The surface this antibody Fv covers combines an exposed strand, a neighbouring helix and nearby loops of the CRISPR-associated endonuclease Cas2 from Frankiaceae. Every structure and binding effect here comes from computation, not experiment.

The target reads: MTEPDGRFLVSFDVSSDRRRRKVATALERHGPKVLRSVYDLDLSVGRLDRLAARLTGLVEPDDHIVIVPYCPRCRQ

We start from this Fv: VH: QVQLQESGPGLVKPSETLSLTCTVSGYSITDDDLSNWIRQPFGKGLEWMGYIVGEQIAVFNPSLKNRVTISRDTSKNQFSLKLSSVTAADTAVYYCARSRRNRRDAYWGQGTTVTVSS VL: DIQMTQSPSSLSASVGDRVTITCRASQDISNRLNWYQQKPGKAPKLLIYYASTLQSGVPSRFSGSGSGTDYTFTISSLQPEDIATYFCQQYYGVYPTFGGGTKLEIK

A model of the two together, with the target as the first chain:
């Protein structure tokens, strides 16, 4: 049985232009940019876990990525 | 043997920041581990607060997003919670817990009580 | 989110009794359900995962069943050491949610 898709707001604070672009490219595959350094993603829990694992390889200690699940019907 | 232990001040004044640390033994925290904070206000149900994976990637409960910070120190095998702008409603038992990506094999600490009071 | 409704909130039973606790999910969670035992002052202990699979080292008097939205935890013959709070937890959704717990007392 497939896991349900979820909606996530992802924001990041990445100081390097090069690293920031790599993070943005990884996020773009799952949804659009809605603000500078903020993406609105549509993916399953399993795909979120894989994305998070990929992101750990792209970031450095001073970088921060925050993911917040949300209800799309509640935020029309 | 896997063990998690919460530590930190048991009393915090309103409007201040609650700060707790979870010390882990029996395993080294890896990028496959979800390092969670869960709390239970007295007389109420358990509430998941968030987790960290890696050192930089946090997932937070929407109801607490603006107040919660979770961080990890891999060299000390520890992870930490900060909850800002606390009120009496934040009085609870706080647990740290480890789960894997399948989210089923969880190990919990014994919990620590934090009281928010003047 | 996925709400978990657990009943009863408390239960008193005699040694040797069959004890039944239920959890209902607000949507189908496809057996992604844990049952925990928590004794006073101790860490919660995982007893059952995937709704019905007994964790290693857990006595066979504990069991779980159910599917979809309705799940049941059973102690076939209550023992004195089973005094604890029991709670369910779903891991189907993006983040876990928990039943309200059942405080089990002897007599």
């Amino acid at each position: 049985m497939t896991e349900p898709d979820g909606r996530f707001l992802v924001s990041f604070d990445v100081s390097s232009d090069r690293r920031r672009r790599k993070v943005a490219t990884a996020l773009e595959r799952h949804g659009p940019k809605v603000l500078r350094s903020v993406y609105d993603l549509d993916l399953s829990v399993g795909r979120l876990d894989r994305l998070a694992a990929r992101l750990t390889g792209l970031v450095e200690p001073d970088d921060h990525i925050v993911i917040v699940p949300y209800c799309p019907r509640c935020r029309q | 043997q896997v063990q998690l232990q919460e530590s930190g001040p048991g009393l915090v004044k309103p409007s201040e920041t609650l700060s707790l640390t979870c010390t882990v033994s029996g395993y080294s925290i890896t990028d496959d581990d979800l390092s969670n904070w869960i709390r239970q206000p007295f007389g109420k149900g358990l509430e998941w607060m968030g987790y960290i994976v890696g050192e930089q990637i946090a997932v937070f409960n929407p109801s607490l997003k603006n107040r919660v910070t979770i961080s990890r120190d891999t060299s000390k095998n520890q992870f930490s919670l900060k909850l800002s702008s606390v009120t009496a409603a934040d009085t609870a038992v706080y647990y740290c817990a480890r789960s894997r990506r399948n989210r089923r094999d969880a190990y919990w600490g014994q919990g620590t009580t934090v009281t928010v009071s003047s | 989110d996925i709400q978990m409704t657990q009943s009863p909130s408390s239960l008193s039973a005699s040694v040797g009794d069959r004890v039944t606790i239920t959890c209902r999910a607000s949507q189908d969670i496809s057996n992604r359900l844990n049952w925990y035992q928590q004794k006073p002052g101790k860490a919660p202990k995982l007893l059952i995962y995937y709704a019905s699979t007994l964790q290693s080292g857990v006595p066979s008097r504990f069991s779980g069943s159910g599917s979809g939205t309705d799940y049941t935890f059973t102690i076939s013959s209550l023992q004195p050491e089973d005094i604890a709070t029991y709670f369910c937890q779903q891991y189907y959704g993006v983040y876990p949610t928990f039943g309200g717990g059942t405080k089990l007392e002897i007599k």

HC and LC mark the binder's heavy and light chains, numbered sequentially rather than by an antibody scheme. HC residues 56 to 60, in CDR-H2, run alongside the target strand, making backbone hydrogen bonds with target I65 and I67. Each round is compared with the baseline, the best design so far.

## Round 1: HC 101

We change R to I at HC position 101, in CDR-H3, where the arginine grazes target D49. This is predicted to be strongly deleterious. No reliable pose emerges, but losing a positive charge near that aspartate may be the cost.

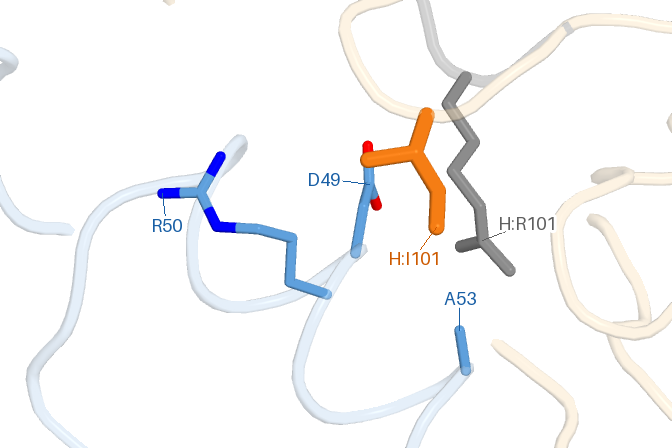
R to I at HC position 101 near target D49, R50 and A53, with the old side chain gray, the new orange and the target blue. These views use one predicted model apiece and draw its polar contacts as dashes; the description keeps to bonds found in a majority of the models.

## Round 2: HC 56

Next is Q to I at HC position 56, whose glutamine rests against target V59, E60 and D63. The variant underperforms badly in silico and cannot be placed with confidence. A branched hydrocarbon probably suits this acidic loop poorly.

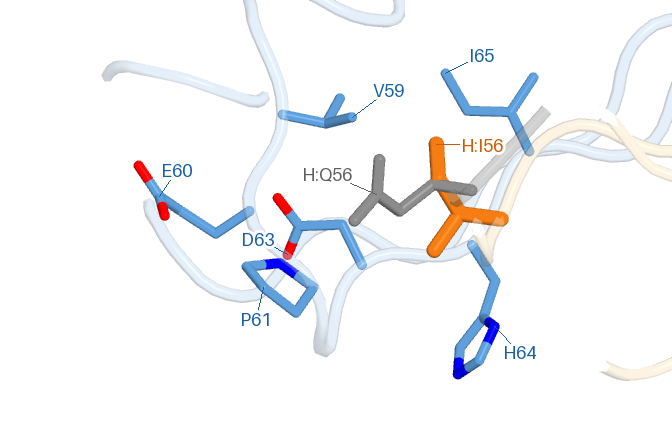
Q to I at HC position 56, beside target V59 through I65.

## Round 3: HC 53 and 103, LC 94

Here we combine V to L at HC position 53, R to I at HC position 103 and V to I at LC position 94. HC V53 brushes target A52 and T56, HC R103 meets target V45 and forms a salt bridge with target D49, and LC V94 sits against target F8, V45 and P69.

The set is expected to hurt greatly, and its pose is uncertain. Removing the salt bridge is a suspect, though no change is isolated.

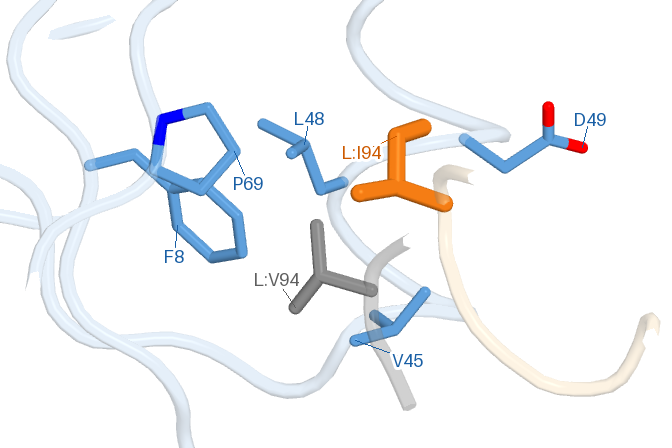
V to I at LC position 94, among target F8, V45, L48, D49 and P69.

## Round 4: LC 32

In CDR-L1, we change R to D at LC position 32, which only skims target M1. The prediction is strongly deleterious, with no dependable pose. Charge reversal may matter, but so faint a contact does not explain the loss.

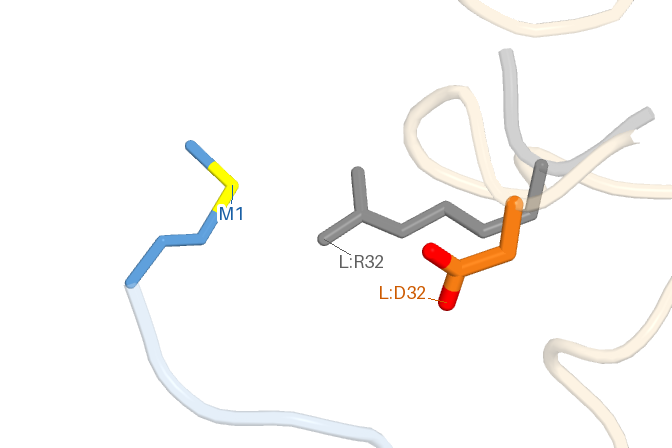
R to D at LC position 32, near target M1.

## Round 5: HC 57

Now take I to Y at HC position 57, nestled among target A52, L55, T56 and I65. This is expected to hurt severely. The new contacts are unresolved, but the largely nonpolar space between helix and strand may be too tight for a ring.

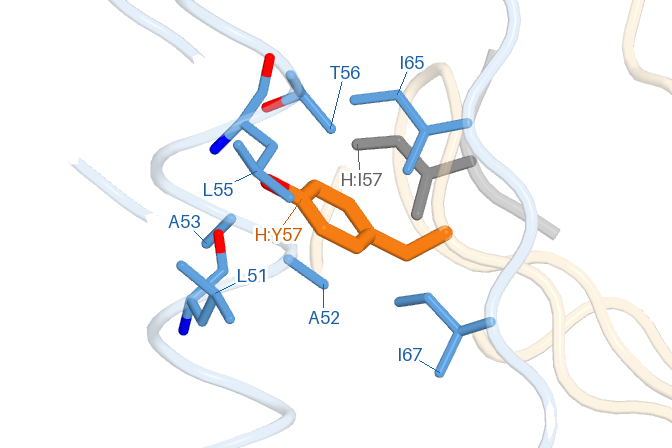
I to Y at HC position 57, overlaid on the baseline pose near target A52, L55, T56 and I65.

## Round 6: HC 103

We change R to G at HC position 103, the partner of target V45 and D49. It underperforms in silico by a wide margin and has no trustworthy pose. Glycine cannot form the salt bridge and may also loosen the loop.

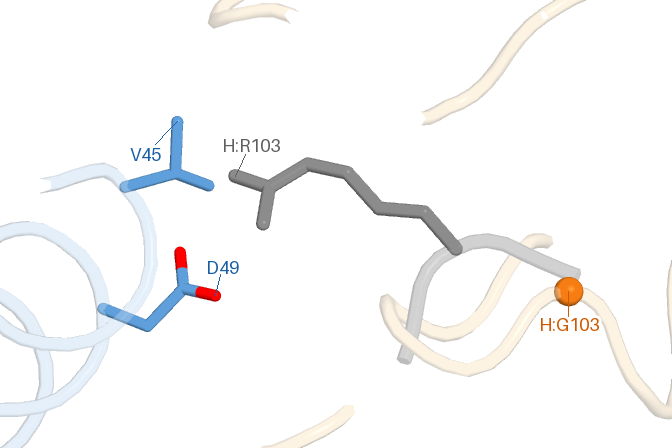
R to G at HC position 103, overlaid on the baseline pose near target V45 and D49.

## Round 7: LC 93

In CDR-L3, we try G to Q at LC position 93, in light contact with target V45. This is predicted to be beneficial and becomes the baseline. Glutamine makes the same faint contact, leaving the gain unexplained; perhaps replacing glycine steadies the loop.

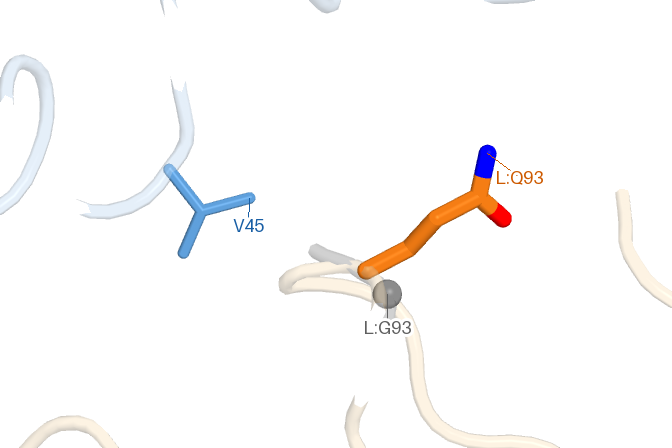
G to Q at LC position 93, beside target V45.

## Round 8: HC 56

Consider Q to N at HC position 56, against target V59, E60 and D63. The change is expected to hurt, so glutamine stays. Asparagine keeps the backbone bond to target I65, still leans on target D63, and adds hydrogen bonds to the backbone of target E60 and D63. Being shorter, however, it gives up packing with target V59 and E60, which may outweigh those bonds.

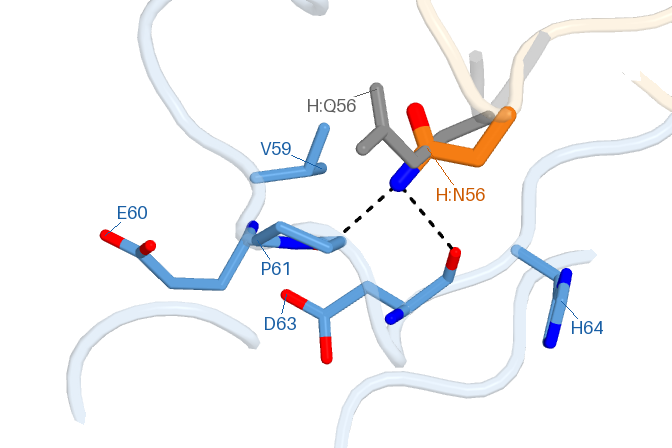
Q to N at HC position 56, beside target V59 through H64.

## Round 9: HC 31 and 57, LC 92

This round joins D to H at HC position 31, I to W at HC position 57 and Y to V at LC position 92. HC D31 grazes target T56, HC I57 lies between helix and strand, and LC Y92 rests on target P4.

Together they are predicted to be highly deleterious, and no pose is convincing. Crowding at HC 57 would fit the tyrosine result, though the other changes may contribute.

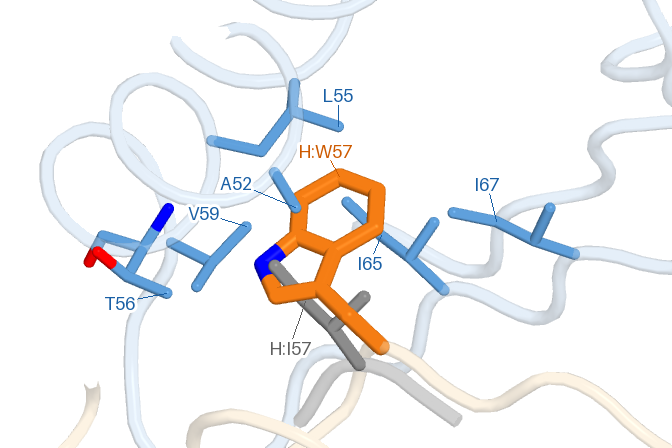
I to W at HC position 57, overlaid on the baseline pose near target A52, L55, T56 and I65.

## Round 10: HC 58

We change A to S at HC position 58, whose backbone pairs with target I65 and I67. Serine outperforms alanine in silico, and we carry it forward. The pairing persists, while LC V94 loses its packing against target P69. These contacts do not explain the gain, although serine may favor the extended backbone.

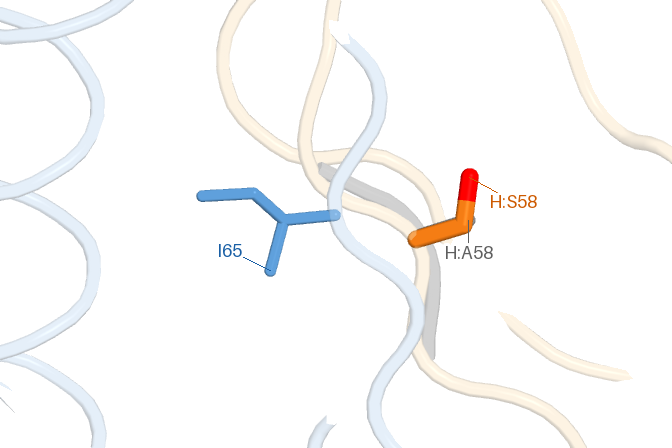
A to S at HC position 58, beside target I65.

## Round 11: HC 51, 56 and 59

Within HC, we make Y to K at position 51, Q to N at position 56 and V to F at position 59. The tyrosine brushes target L48 and D49, the glutamine meets the acidic loop, and the valine lies against target I67.

The combination is expected to hurt considerably, and its placement is unresolved. Asparagine already underperformed alone; the new charge or bulkier ring may add to that.

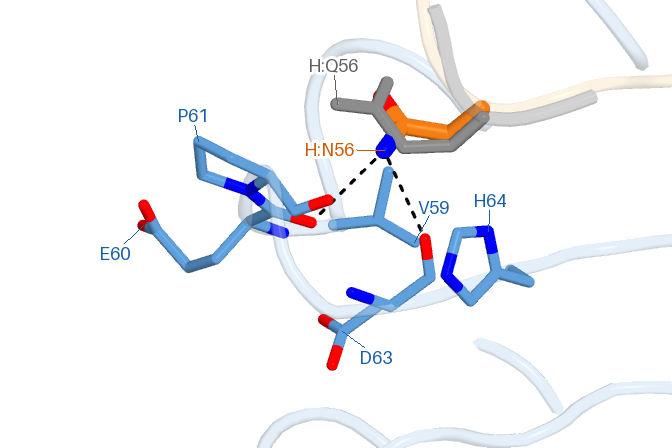
Q to N at HC position 56, with target V59, E60, P61, D63 and H64.

## Round 12: HC 55, LC 32 and 95

Now come E to K at HC position 55, R to Y at LC position 32 and Y to K at LC position 95. In this baseline, the first two have no consistent target contact, and LC Y95 just reaches target P69.

The trio is expected to help and becomes the baseline. LC Y32 skims target T2 and P4, LC K95 still grazes target P69, and HC K55 finds no steady partner. Elsewhere, HC Q56 gains packing with target P61, while HC I57 loses it with target A52 and T56. Swapping an acid for lysine near the acidic loop could be favorable, but no single change can take the credit.

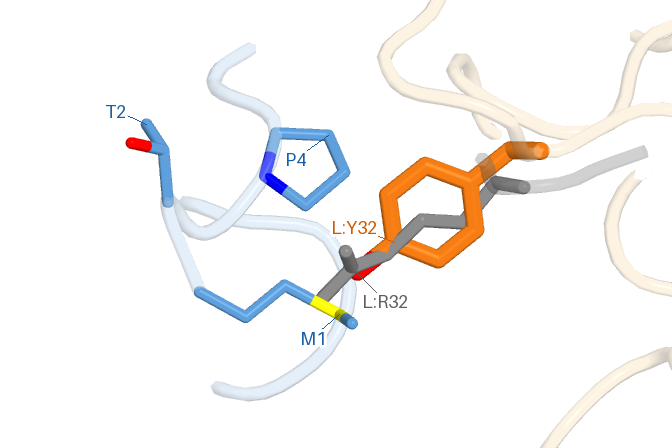
R to Y at LC position 32, near target M1, T2 and P4.

## Round 13: HC 103

We try R to D at HC position 103, which bridges to target D49. It underperforms in silico and is set aside. The aspartate holds no stable contact, plausibly because like charges repel. HC R101 takes up a salt bridge with target D49, perhaps cushioning the loss.

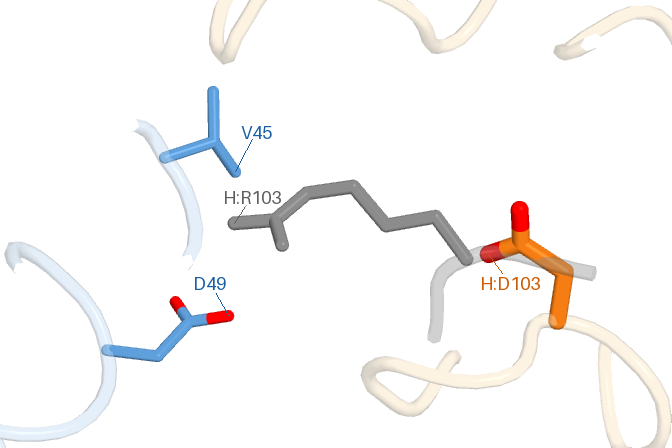
R to D at HC position 103, near target V45 and D49.

## Round 14: HC 31, 58 and 60

The HC changes are D to R at position 31, S to G at position 58 and F to W at position 60. The aspartate brushes target T56, the other two pair with the target strand, and the phenylalanine also covers target V66.

This set is predicted to be deleterious, so the baseline stands. Strand pairing and the target V66 contact survive, HC R31 grazes target A53, and HC K55 gains packing with target T56 and a hydrogen bond to the target V59 backbone. The contacts offer no clear cause; glycine's flexibility is one possibility.

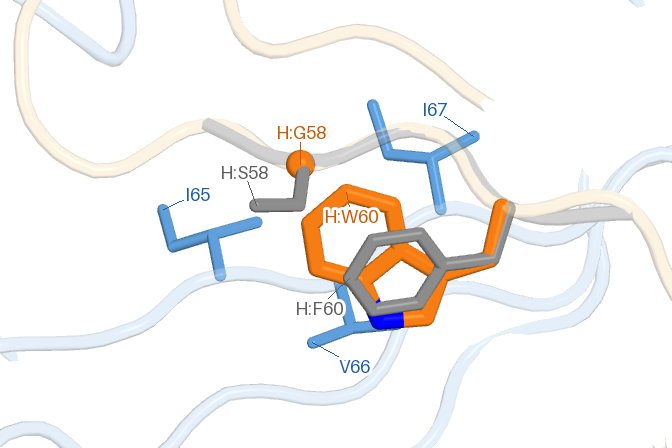
F to W at HC position 60 and S to G at HC position 58, along target I65, V66 and I67.

## Round 15: HC 103, LC 32 and 95

We combine R to K at HC position 103, Y to P at LC position 32 and K to R at LC position 95. HC R103 bridges to target D49, LC Y32 skims target T2 and P4, and LC K95 brushes target P69.

The variant underperforms in silico and is dropped. None of the new residues keeps a steady target contact. Lysine may lack arginine's reach, and proline may distort its loop, but we cannot separate these effects.

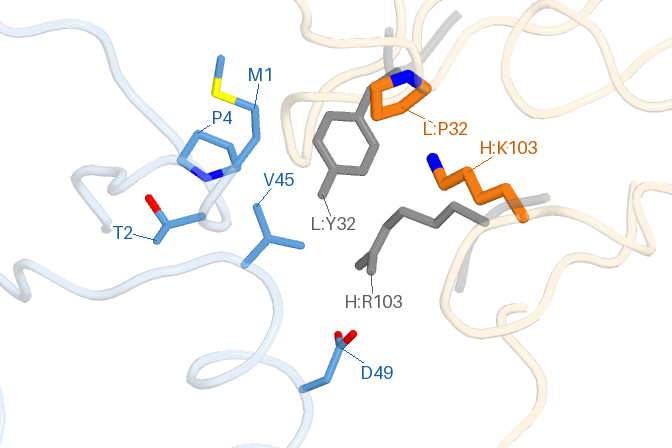
Y to P at LC position 32 and R to K at HC position 103, with target M1, T2, P4, V45 and D49.

## What the predictions favor

The best design comes from round 12. It far outperforms the start in silico, with a confidently predicted interface. It carries E to K at position 55 and A to S at position 58 in HC, plus R to Y at position 32, G to Q at position 93 and Y to K at position 95 in LC.

Its sequence is: VH: QVQLQESGPGLVKPSETLSLTCTVSGYSITDDDLSNWIRQPFGKGLEWMGYIVGKQISVFNPSLKNRVTISRDTSKNQFSLKLSSVTAADTAVYYCARSRRNRRDAYWGQGTTVTVSS VL: DIQMTQSPSSLSASVGDRVTITCRASQDISNYLNWYQQKPGKAPKLLIYYASTLQSGVPSRFSGSGSGTDYTFTISSLQPEDIATYFCQQYYQVKPTFGGGTKLEIK

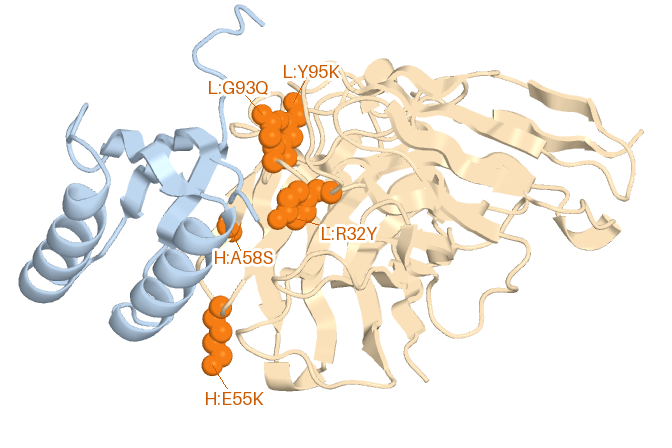
The whole final complex, with the target pale blue, the binder pale orange and side chains that differ from the start as orange spheres.

For this target, the predictions favor an HC strand paired with target I65 and I67. Along it, they prefer a long polar glutamine at 56, an aliphatic isoleucine at 57 and serine at 58, with HC V59 and F60 covering target I67 and V66. Arginines at HC 101 and 103 face target D49. LC Y92 rests on target P4, and LC V94 meets the nonpolar patch of target F8, V45 and L48, with glutamine preferred over glycine at LC 93.

The predictions argue against aromatic bulk at HC 57, a shorter or hydrophobic side chain at HC 56, aspartate at LC 32, and giving up either arginine near target D49.